# Editing an antibody Fv against NTF2-related export protein

The target is NTF2-related export protein from Pezizales: MANSNGSKESHIRLAAEGAKRFVETYYPALNSDRTALASFYHPAASIVWNGNPIASGEAFAAFFASMPDSHYDVQSYDAQPMQFDVKGSCSFVLIVSGSVKYGELKEQRGFSETFVLKPVEVQPTRYLISTQGFRLVV

The starting Fv is: VH: QVQLVQSGAEVKKPGASVKVSCKASGYKIAWYQMNWMRQAPGQGLEWMGWIYLMILATKYADKFQGRVTFTLDTSISTAYMELSRLRSDDTAVYYCARFNFIENALDYWGQGTLVTVSS VL: DVVMTQSPLSLPVTLGQPASISCRSSQSLVNSKGDNLLHWYLQKPGQSPQLLIYKASNRASGVPDRFSGSGSGTDFTLKISRVEAEDVGVYYCMQTLQSPLTFGQGTKLEIK

Here is the predicted structure of the unmutated complex.
């Protein structure tokens, strides 16, 4: 029987494990396999990129395909579990910070990015992006 | 169908400023790098710089640094180039052109805006 | 800055005959992916430049196959197999390997 503290700790651990898996697959796709990007997104995903709304995961993949090559370097991330659904699945908020270079530009730019990730009931559990906000740090 | 339509010809006195607009249709203006070039009468083409809103970046050619400003208004799909402290040797046709990173080239150009600087 | 040198600067051509324009850069235009970032433009009288050839040898959409580009590194050539009246104008090579983007001086093609 999980008590209140034990259940909270297991939720935090689950979110941290989900975040690690997501970060380790998503950012390599941004860097080298952009054709797979749309598959990371929930069909109803809400996306804002540097203040610009993007209509869907498919639209995001098309946008990103038109950009110069990117080299994202994730430096830190934190996950916060959200409320479990009636089936015990857990959404989480993910905050990611790091740096990025675009194309032949020499300057590394800082970035901060927020996701809300929703689980999909498959083995192993996958997470889809339901909300994303990306910001280059000045 | 991608199209870039620029504002009309302008006549300015030395010391004034000019702001040339470039309205994009057929694509999302913020998604691509917008370049600015000019061509003095009877001369070749000279690159002035670019703006790329999606990565919050601008680049100005050294010659124009401090006199030129690029801006972009996504709500009306329009890029702007403002050149200040005009001199007679700024008389030229000014062009906007879209950079396409797949081709690594300027694939669509505006029709040009003649700016004449005379006393 | 990468200096782009075209020759000839004036090219009178008889209708129906071939034409050839040379472009040389002061340094290699090959990027890390092995692409030659050299492009050809035509500026017809009273018009803005239009892209003919990108990455040395690829025809842009809608460009007739009588236009071809070749070369690598620092030496590039644009060829027109049969010059037509609509080909009149100034041809520019341009590099996009590095800022500032630079153009050749232009080659004015005329029908003689």
């Amino acid at each position: 029987m999980a008590n209140s503290n034990g259940s909270k700790e297991s939720h935090i651990r689950l979110a941290a494990e989900g975040a690690k898996r997501f970060v380790e697959t998503y950012y390599p796709a941004l860097n080298s396999d952009r054709t797979a990007l749309a598959s990371f997104y929930h069909p109803a995903a809400s996306i804002v990129w540097n203040g610009n709304p993007i209509a869907s995961g498919e639209a995001f993949a098309a946008f990103f395909a038109s950009m110069p090559d990117s080299h994202y370097d994730v430096q830190s991330y934190d996950a916060q579990p959200m409320q479990f659904d009636v089936k015990g699945s857990c959404s989480f908020v993910l905050i990611v910070s790091g740096s990025v270079k675009y194309g032949e530009l020499k300057e590394q730019r800082g970035f901060s990015e927020t996701f809300v990730l929703k689980p999909v009931e498959v083995q192993p559990t996958r997470y889809l992006i339901s909300t994303q906000g990306f910001r280059l740090v000045v | 169908q991608v199209q870039l339509v620029q504002s009309g010809a302008e006549v300015k006195k030395p010391g004034a400023s000019v702001k040339v607009s470039c309205k994009a249709s057929g694509y999302k203006i913020a998604w691509y790098q917008m370049n600015w070039m000019r061509q003095a009468p009877g001369q070749g083409l000279e690159w002035m710089g670019w703006i790329y809103l999606m990565i919050l970046a601008t680049k100005y050619a050294d010659k124009f640094q401090g006199r030129v400003t690029f801006t972009l208004d996504t709500s009306i799909s329009t890029a702007y180039m403002e050149l200040s402290r005009l001199r007679s040797d700024d008389t030229a046709v000014y062009y906007c052109a879209r950079f396409n990173f797949i081709e690594n080239a300027l694939d669509y150009w505006g029709q040009g805006t003649l700016v004449t600087v005379s006393s | 800055d990468v200096v782009m040198t075209q020759s000839p600067l004036s090219l009178p051509v008889t209708l129906g005959q071939p034409a050839s324009i040379s472009c040389r850069s002061s340094q290699s235009l090959v990027n890390s992916k092995g692409d030659n970032l050299l492009h050809w433009y035509l500026q017809k009288p009273g018009q803005s430049p239009q892209l003919l050839i990108y990455k040395a040898s690829n025809r842009a959409s809608g460009v007739p196959d009588r236009f071809s580009g070749s070369g690598s590194g620092t030496d590039f050539t644009l060829k027109i197999s049969r010059v037509e009246a609509e080909d009149v104008g100034v041809y520019y090579c341009m590099q996009t390997l590095q800022s500032p983007l630079t153009f050749g001086q232009g080659t004015k093609l005329e029908i003689k």

All structures and binding outcomes here come from computation, not experiment.

## CDR-H3, CDR-H1 and CDR-L1

The first step, heavy-chain F101L (numbered sequentially along each chain), is predicted to weaken binding to the target. In the starting design, which is the initial baseline, this CDR-H3 phenylalanine rests against target loop residues M67 and P68. With leucine, the Fv cannot be placed reliably on the target. Leucine is still hydrophobic, so the size or flat face of the ring may be what matters.

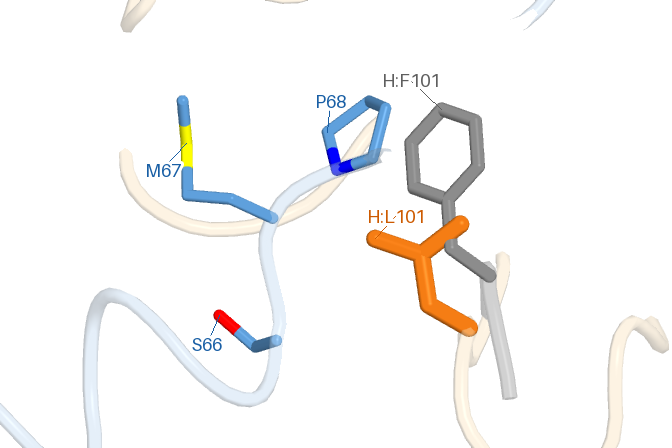
Heavy-chain F101L near target S66, M67 and P68, with the old side chain in gray, the new one in orange and target residues in blue. Here and below, any dashes link polar atoms that lie close in one sampled model; only those that persist from model to model count as bonds in the text.

The binder bearing heavy-chain W31I and light-chain K33N is expected to stick to the target less well than the baseline. W31 in CDR-H1 lies against target F63, while K33 in CDR-L1 forms a salt bridge with target D69. The edits remove both a broad aromatic surface and a positive charge. No dependable bound structure emerges, and either loss could be responsible.

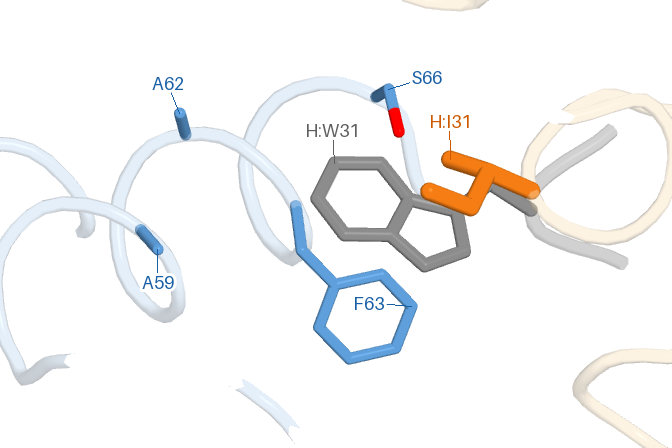
Heavy-chain W31I beside target A59, A62, F63 and S66.

With heavy-chain F101M, binding is expected to decrease relative to the baseline. Methionine offers a flexible chain in place of the ring against target M67 and P68, and the binding arrangement again becomes uncertain. Together with the leucine result, this suggests that the site prefers an aromatic face, a common partner for proline.

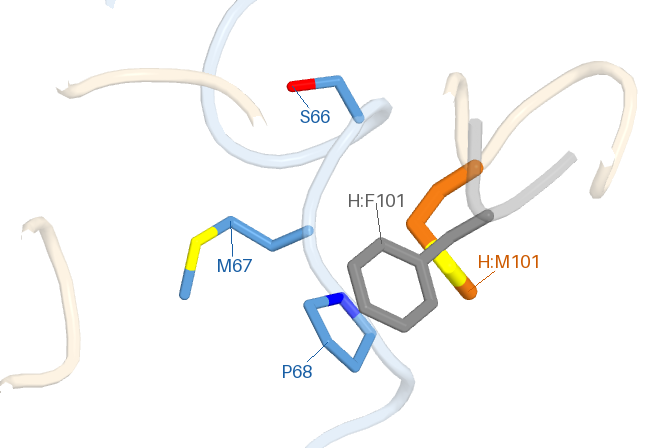
Heavy-chain F101M beside target S66, M67 and P68.

Heavy-chain A30L with light-chain D35N strengthens predicted binding. A30 in CDR-H1 has no consistent contact, whereas the longer leucine reaches target N52. Light-chain position 35 loses a negative charge but makes no lasting contact in either form. The added packing is a plausible cause, although this step cannot separate the edits. Both enter the baseline.

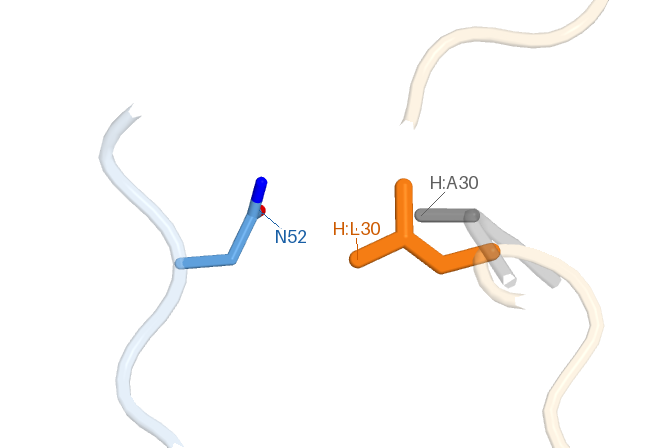
Heavy-chain A30L beside target N52.

## CDR-H2 and the surrounding loops

The binder bearing heavy-chain Y52H is predicted to stick far better than the baseline. The CDR-H2 tyrosine packs against target P68, while the smaller histidine only grazes M67 and P68. The gains appear nearby: heavy-chain W31 acquires a backbone hydrogen bond with target S66, and heavy-chain I55 now meets target M67. A smaller ring may let the neighboring residues settle more closely onto the target, even as its own contact fades. H52 is carried forward.

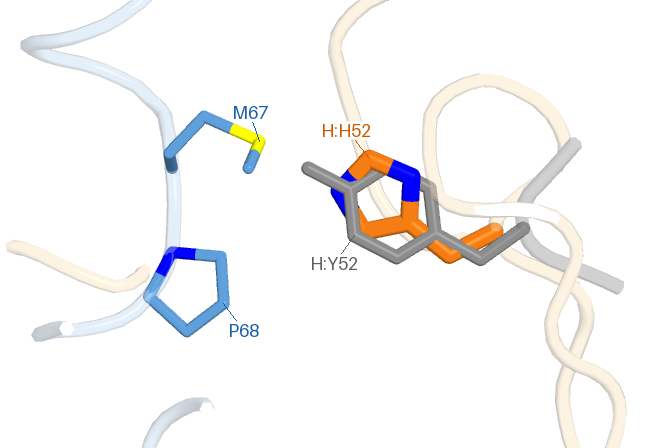
Heavy-chain Y52H beside target M67 and P68.

Once heavy-chain L30W and I102V are introduced, binding is expected to decrease. Despite its size, tryptophan makes only marginal contact with target N52, where leucine packs against it. Position 102 in CDR-H3 skims target A65 with either side chain, and heavy-chain I55 loses its contact with target W49. The bulky ring may disturb how the loops sit, but the valine could also contribute. Neither edit is kept.

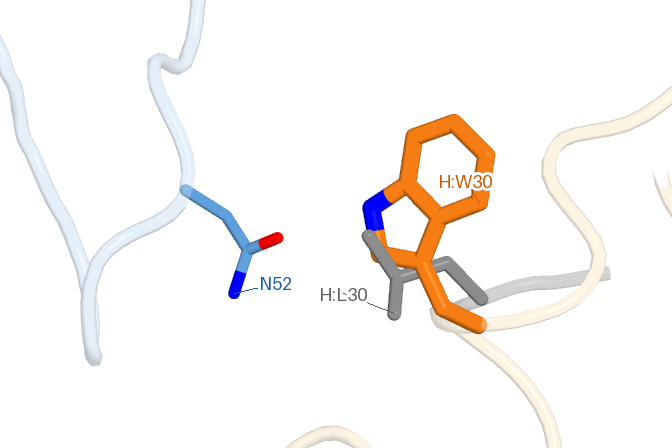
Heavy-chain L30W beside target N52.

Heavy-chain I55V weakens modelled binding. Valine retains isoleucine's packing against target W49, M67 and Y102, as well as the backbone hydrogen bond with target R109, so the contacts alone do not explain the result. One carbon smaller, it may fill this hydrophobic patch less completely. I55 stays.

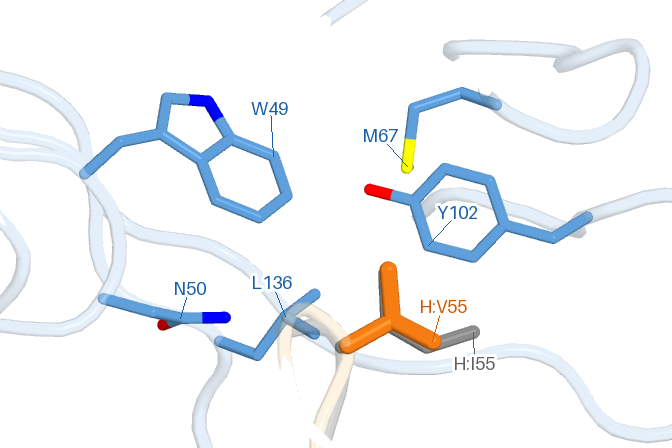
Heavy-chain I55V among target W49, N50, M67, Y102 and L136.

The binder bearing heavy-chain H52Y and I102T is predicted to hold the target less well than the baseline. Tyrosine recovers its contact with target P68, but heavy-chain W31 loses the hydrogen bond with target S66, and heavy-chain I55 parts from target M67. Threonine at 102, like isoleucine, only brushes target A65. Because these losses mirror the gains from Y52H alone, position 52 is the likelier cause. The baseline is unchanged.

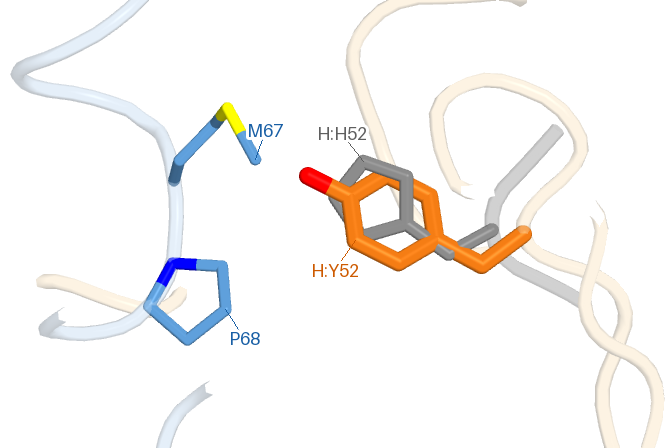
Heavy-chain H52Y beside target M67 and P68.

With heavy-chain W50V and light-chain N31G, binding is expected to fall sharply. W50 in CDR-H2 leans on target L105, while light-chain N31 has no stable target contact. The variant yields no trustworthy bound arrangement. Valine may be too short to replace the tryptophan surface, and glycine could also loosen CDR-L1. Both edits are dropped.

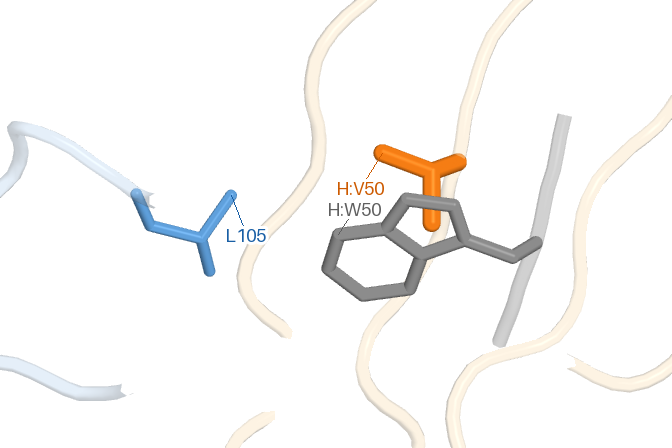
Heavy-chain W50V beside target L105.

Heavy-chain Y32H and L53K together strengthen computed binding. Histidine at 32 in CDR-H1 sits against target S66 just as tyrosine does, and position 53 in CDR-H2 has no persistent contact as either leucine or lysine. The pair brings a smaller polar ring and trades a hydrophobic side chain for a charged one, but the contacts do not reveal which helps or why. Both join the baseline.

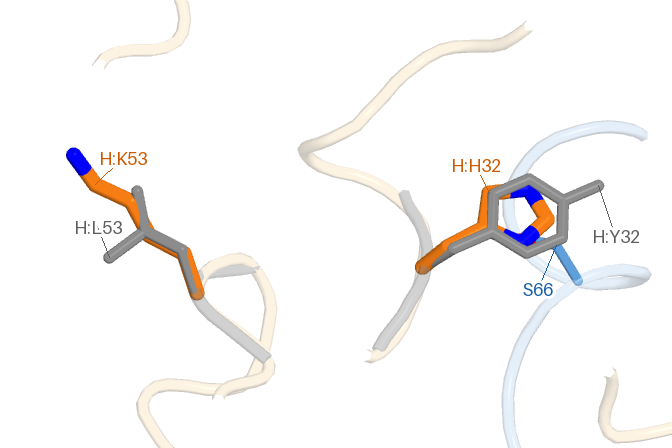
Heavy-chain Y32H and L53K, shown with target S66.

The binder bearing heavy-chain A57G and F101L is predicted to stick far worse than the baseline. A57 in CDR-H2 lightly touches target R109, and F101 covers target M67 and P68. After the edits, the Fv's position on the target is uncertain. F101L is unfavorable by itself in the starting design, so it probably contributes here, while glycine may add unhelpful flexibility to CDR-H2. Neither is retained.

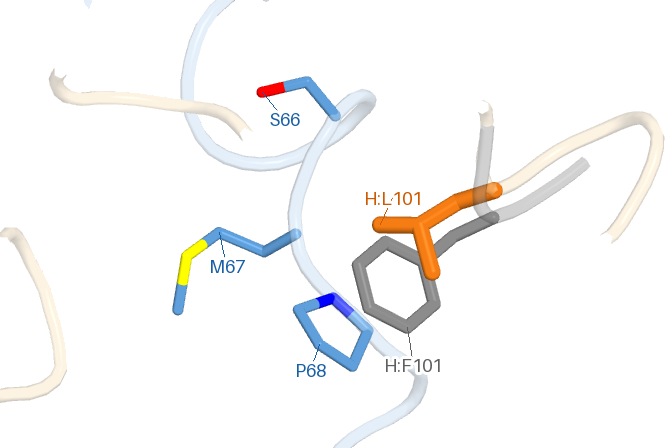
Heavy-chain F101L beside target S66, M67 and P68.

## The target surface around F63 and N50

Once heavy-chain W31Y and H52F are made, binding is expected to decrease relative to the baseline. W31 by now spans target helix residues A59, A62 and F63 and has its backbone hydrogen bond with S66. Tyrosine keeps only the F63 contact. Phenylalanine at 52 presses more fully against target M67 and P68 than histidine does, yet heavy-chain H32 loses its packing with target S66. Reduced helix coverage and a larger ring at 52 could each be costly. Both edits are set aside.

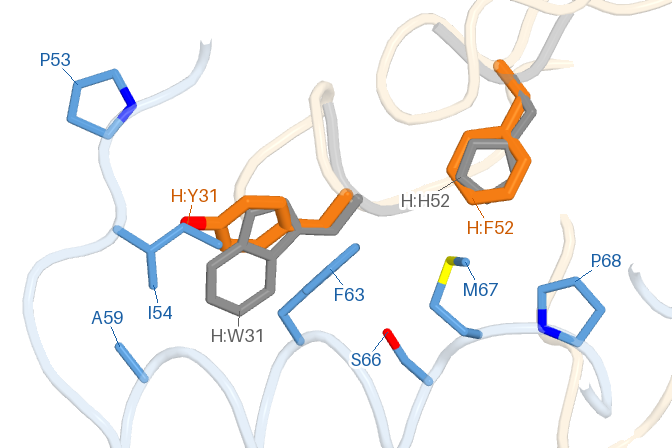
Heavy-chain W31Y and H52F with target residues including A59, F63, S66, M67 and P68.

Heavy-chain W31R greatly weakens predicted binding. Arginine preserves the contact with target F63 and the backbone hydrogen bond with S66, but no longer covers A59 or A62. Heavy-chain M54 also loses touch with target I54. Since this edit comes alone, it suggests that a narrow, charged side chain is a poor substitute for the broad indole on this nonpolar surface, even with the hydrogen bond intact. W31 stays.

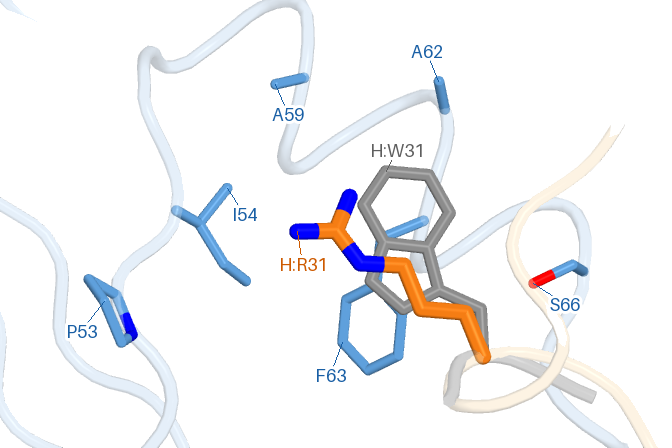
Heavy-chain W31R among target P53, I54, A59, A62, F63 and S66.

The binder bearing heavy-chain W31I and M54F is expected to stick far less well than the baseline. Of tryptophan's partners, isoleucine retains only target F63. Phenylalanine at 54 keeps methionine's contacts with target W49, N52 and F63 and the backbone hydrogen bond with N50, but exchanges target I54 for M67. Heavy-chain K28 also comes to rest on target F63. The new contacts apparently fail to compensate. Losing W31 is a likely cause, though replacing flexible methionine with a rigid ring may also hurt. Neither edit is kept.

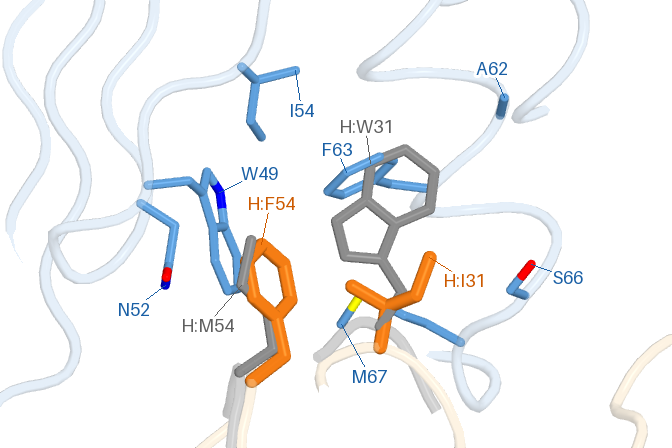
Heavy-chain M54F and W31I among target W49, N52, I54, A62, F63, S66 and M67.

With heavy-chain L56I, binding is expected to stay about level with the baseline. This CDR-H2 position loses its packing against target N50 but keeps the backbone hydrogen bond with target R109. That suggests the backbone interaction matters more here than the exact branching of the side chain. The baseline retains L56.

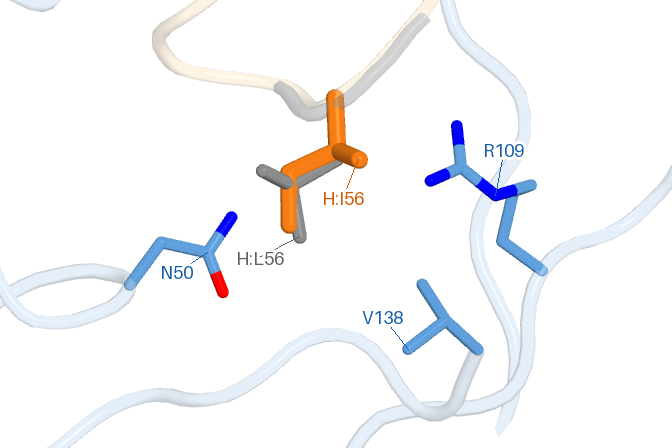
Heavy-chain L56I beside target N50, R109 and V138.

## The whole interface

The best design overall carries heavy-chain A30L, Y32H, Y52H and L53K, plus light-chain D35N. It is predicted to bind far better than the starting Fv, and its modelled interface is moderately confident.

Its sequence is: VH: QVQLVQSGAEVKKPGASVKVSCKASGYKILWHQMNWMRQAPGQGLEWMGWIHKMILATKYADKFQGRVTFTLDTSISTAYMELSRLRSDDTAVYYCARFNFIENALDYWGQGTLVTVSS VL: DVVMTQSPLSLPVTLGQPASISCRSSQSLVNSKGNNLLHWYLQKPGQSPQLLIYKASNRASGVPDRFSGSGSGTDFTLKISRVEAEDVGVYYCMQTLQSPLTFGQGTKLEIK

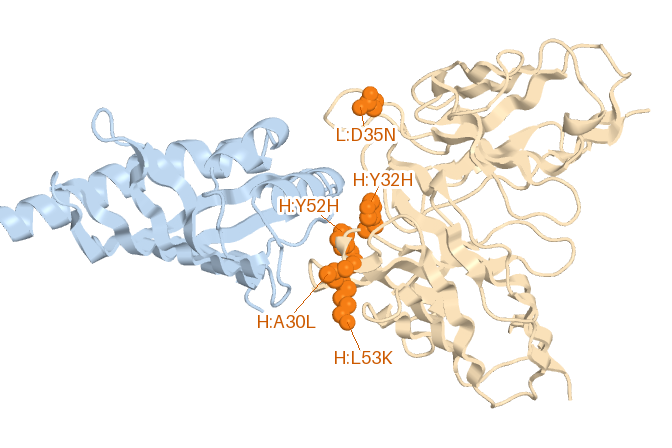
The final complex, with the target in pale blue, the binder in pale orange and side chains that differ from the start as orange spheres.

The predictions favor a largely hydrophobic interface carried by the heavy chain. The clearest preferences are tryptophan at 31 across target A59, A62 and F63, phenylalanine at 101 against target M67 and P68, and isoleucine over valine at 55 against target W49, M67 and Y102. At heavy-chain 52 they favor compact histidine, which appears to let its neighbors engage more fully.

Other preferences rest on paired edits and are less certain. They include heavy-chain L30 against target N52, H32 against target S66, W50 against target L105 and M54 by target W49 and F63, along with a positive light-chain K33 opposite target D69. Heavy-chain positions 54 to 56 also provide backbone hydrogen bonds with target N50 and R109, and 56 accepts either leucine or isoleucine.

In the heavy chain, the predictions argue against smaller or charged replacements for W31, nonaromatic replacements for F101, a shorter side chain at 55, and larger rings at 52 or possibly 30. An edit is best judged across the whole interface, since closer packing at one position can accompany lost contacts at its neighbors.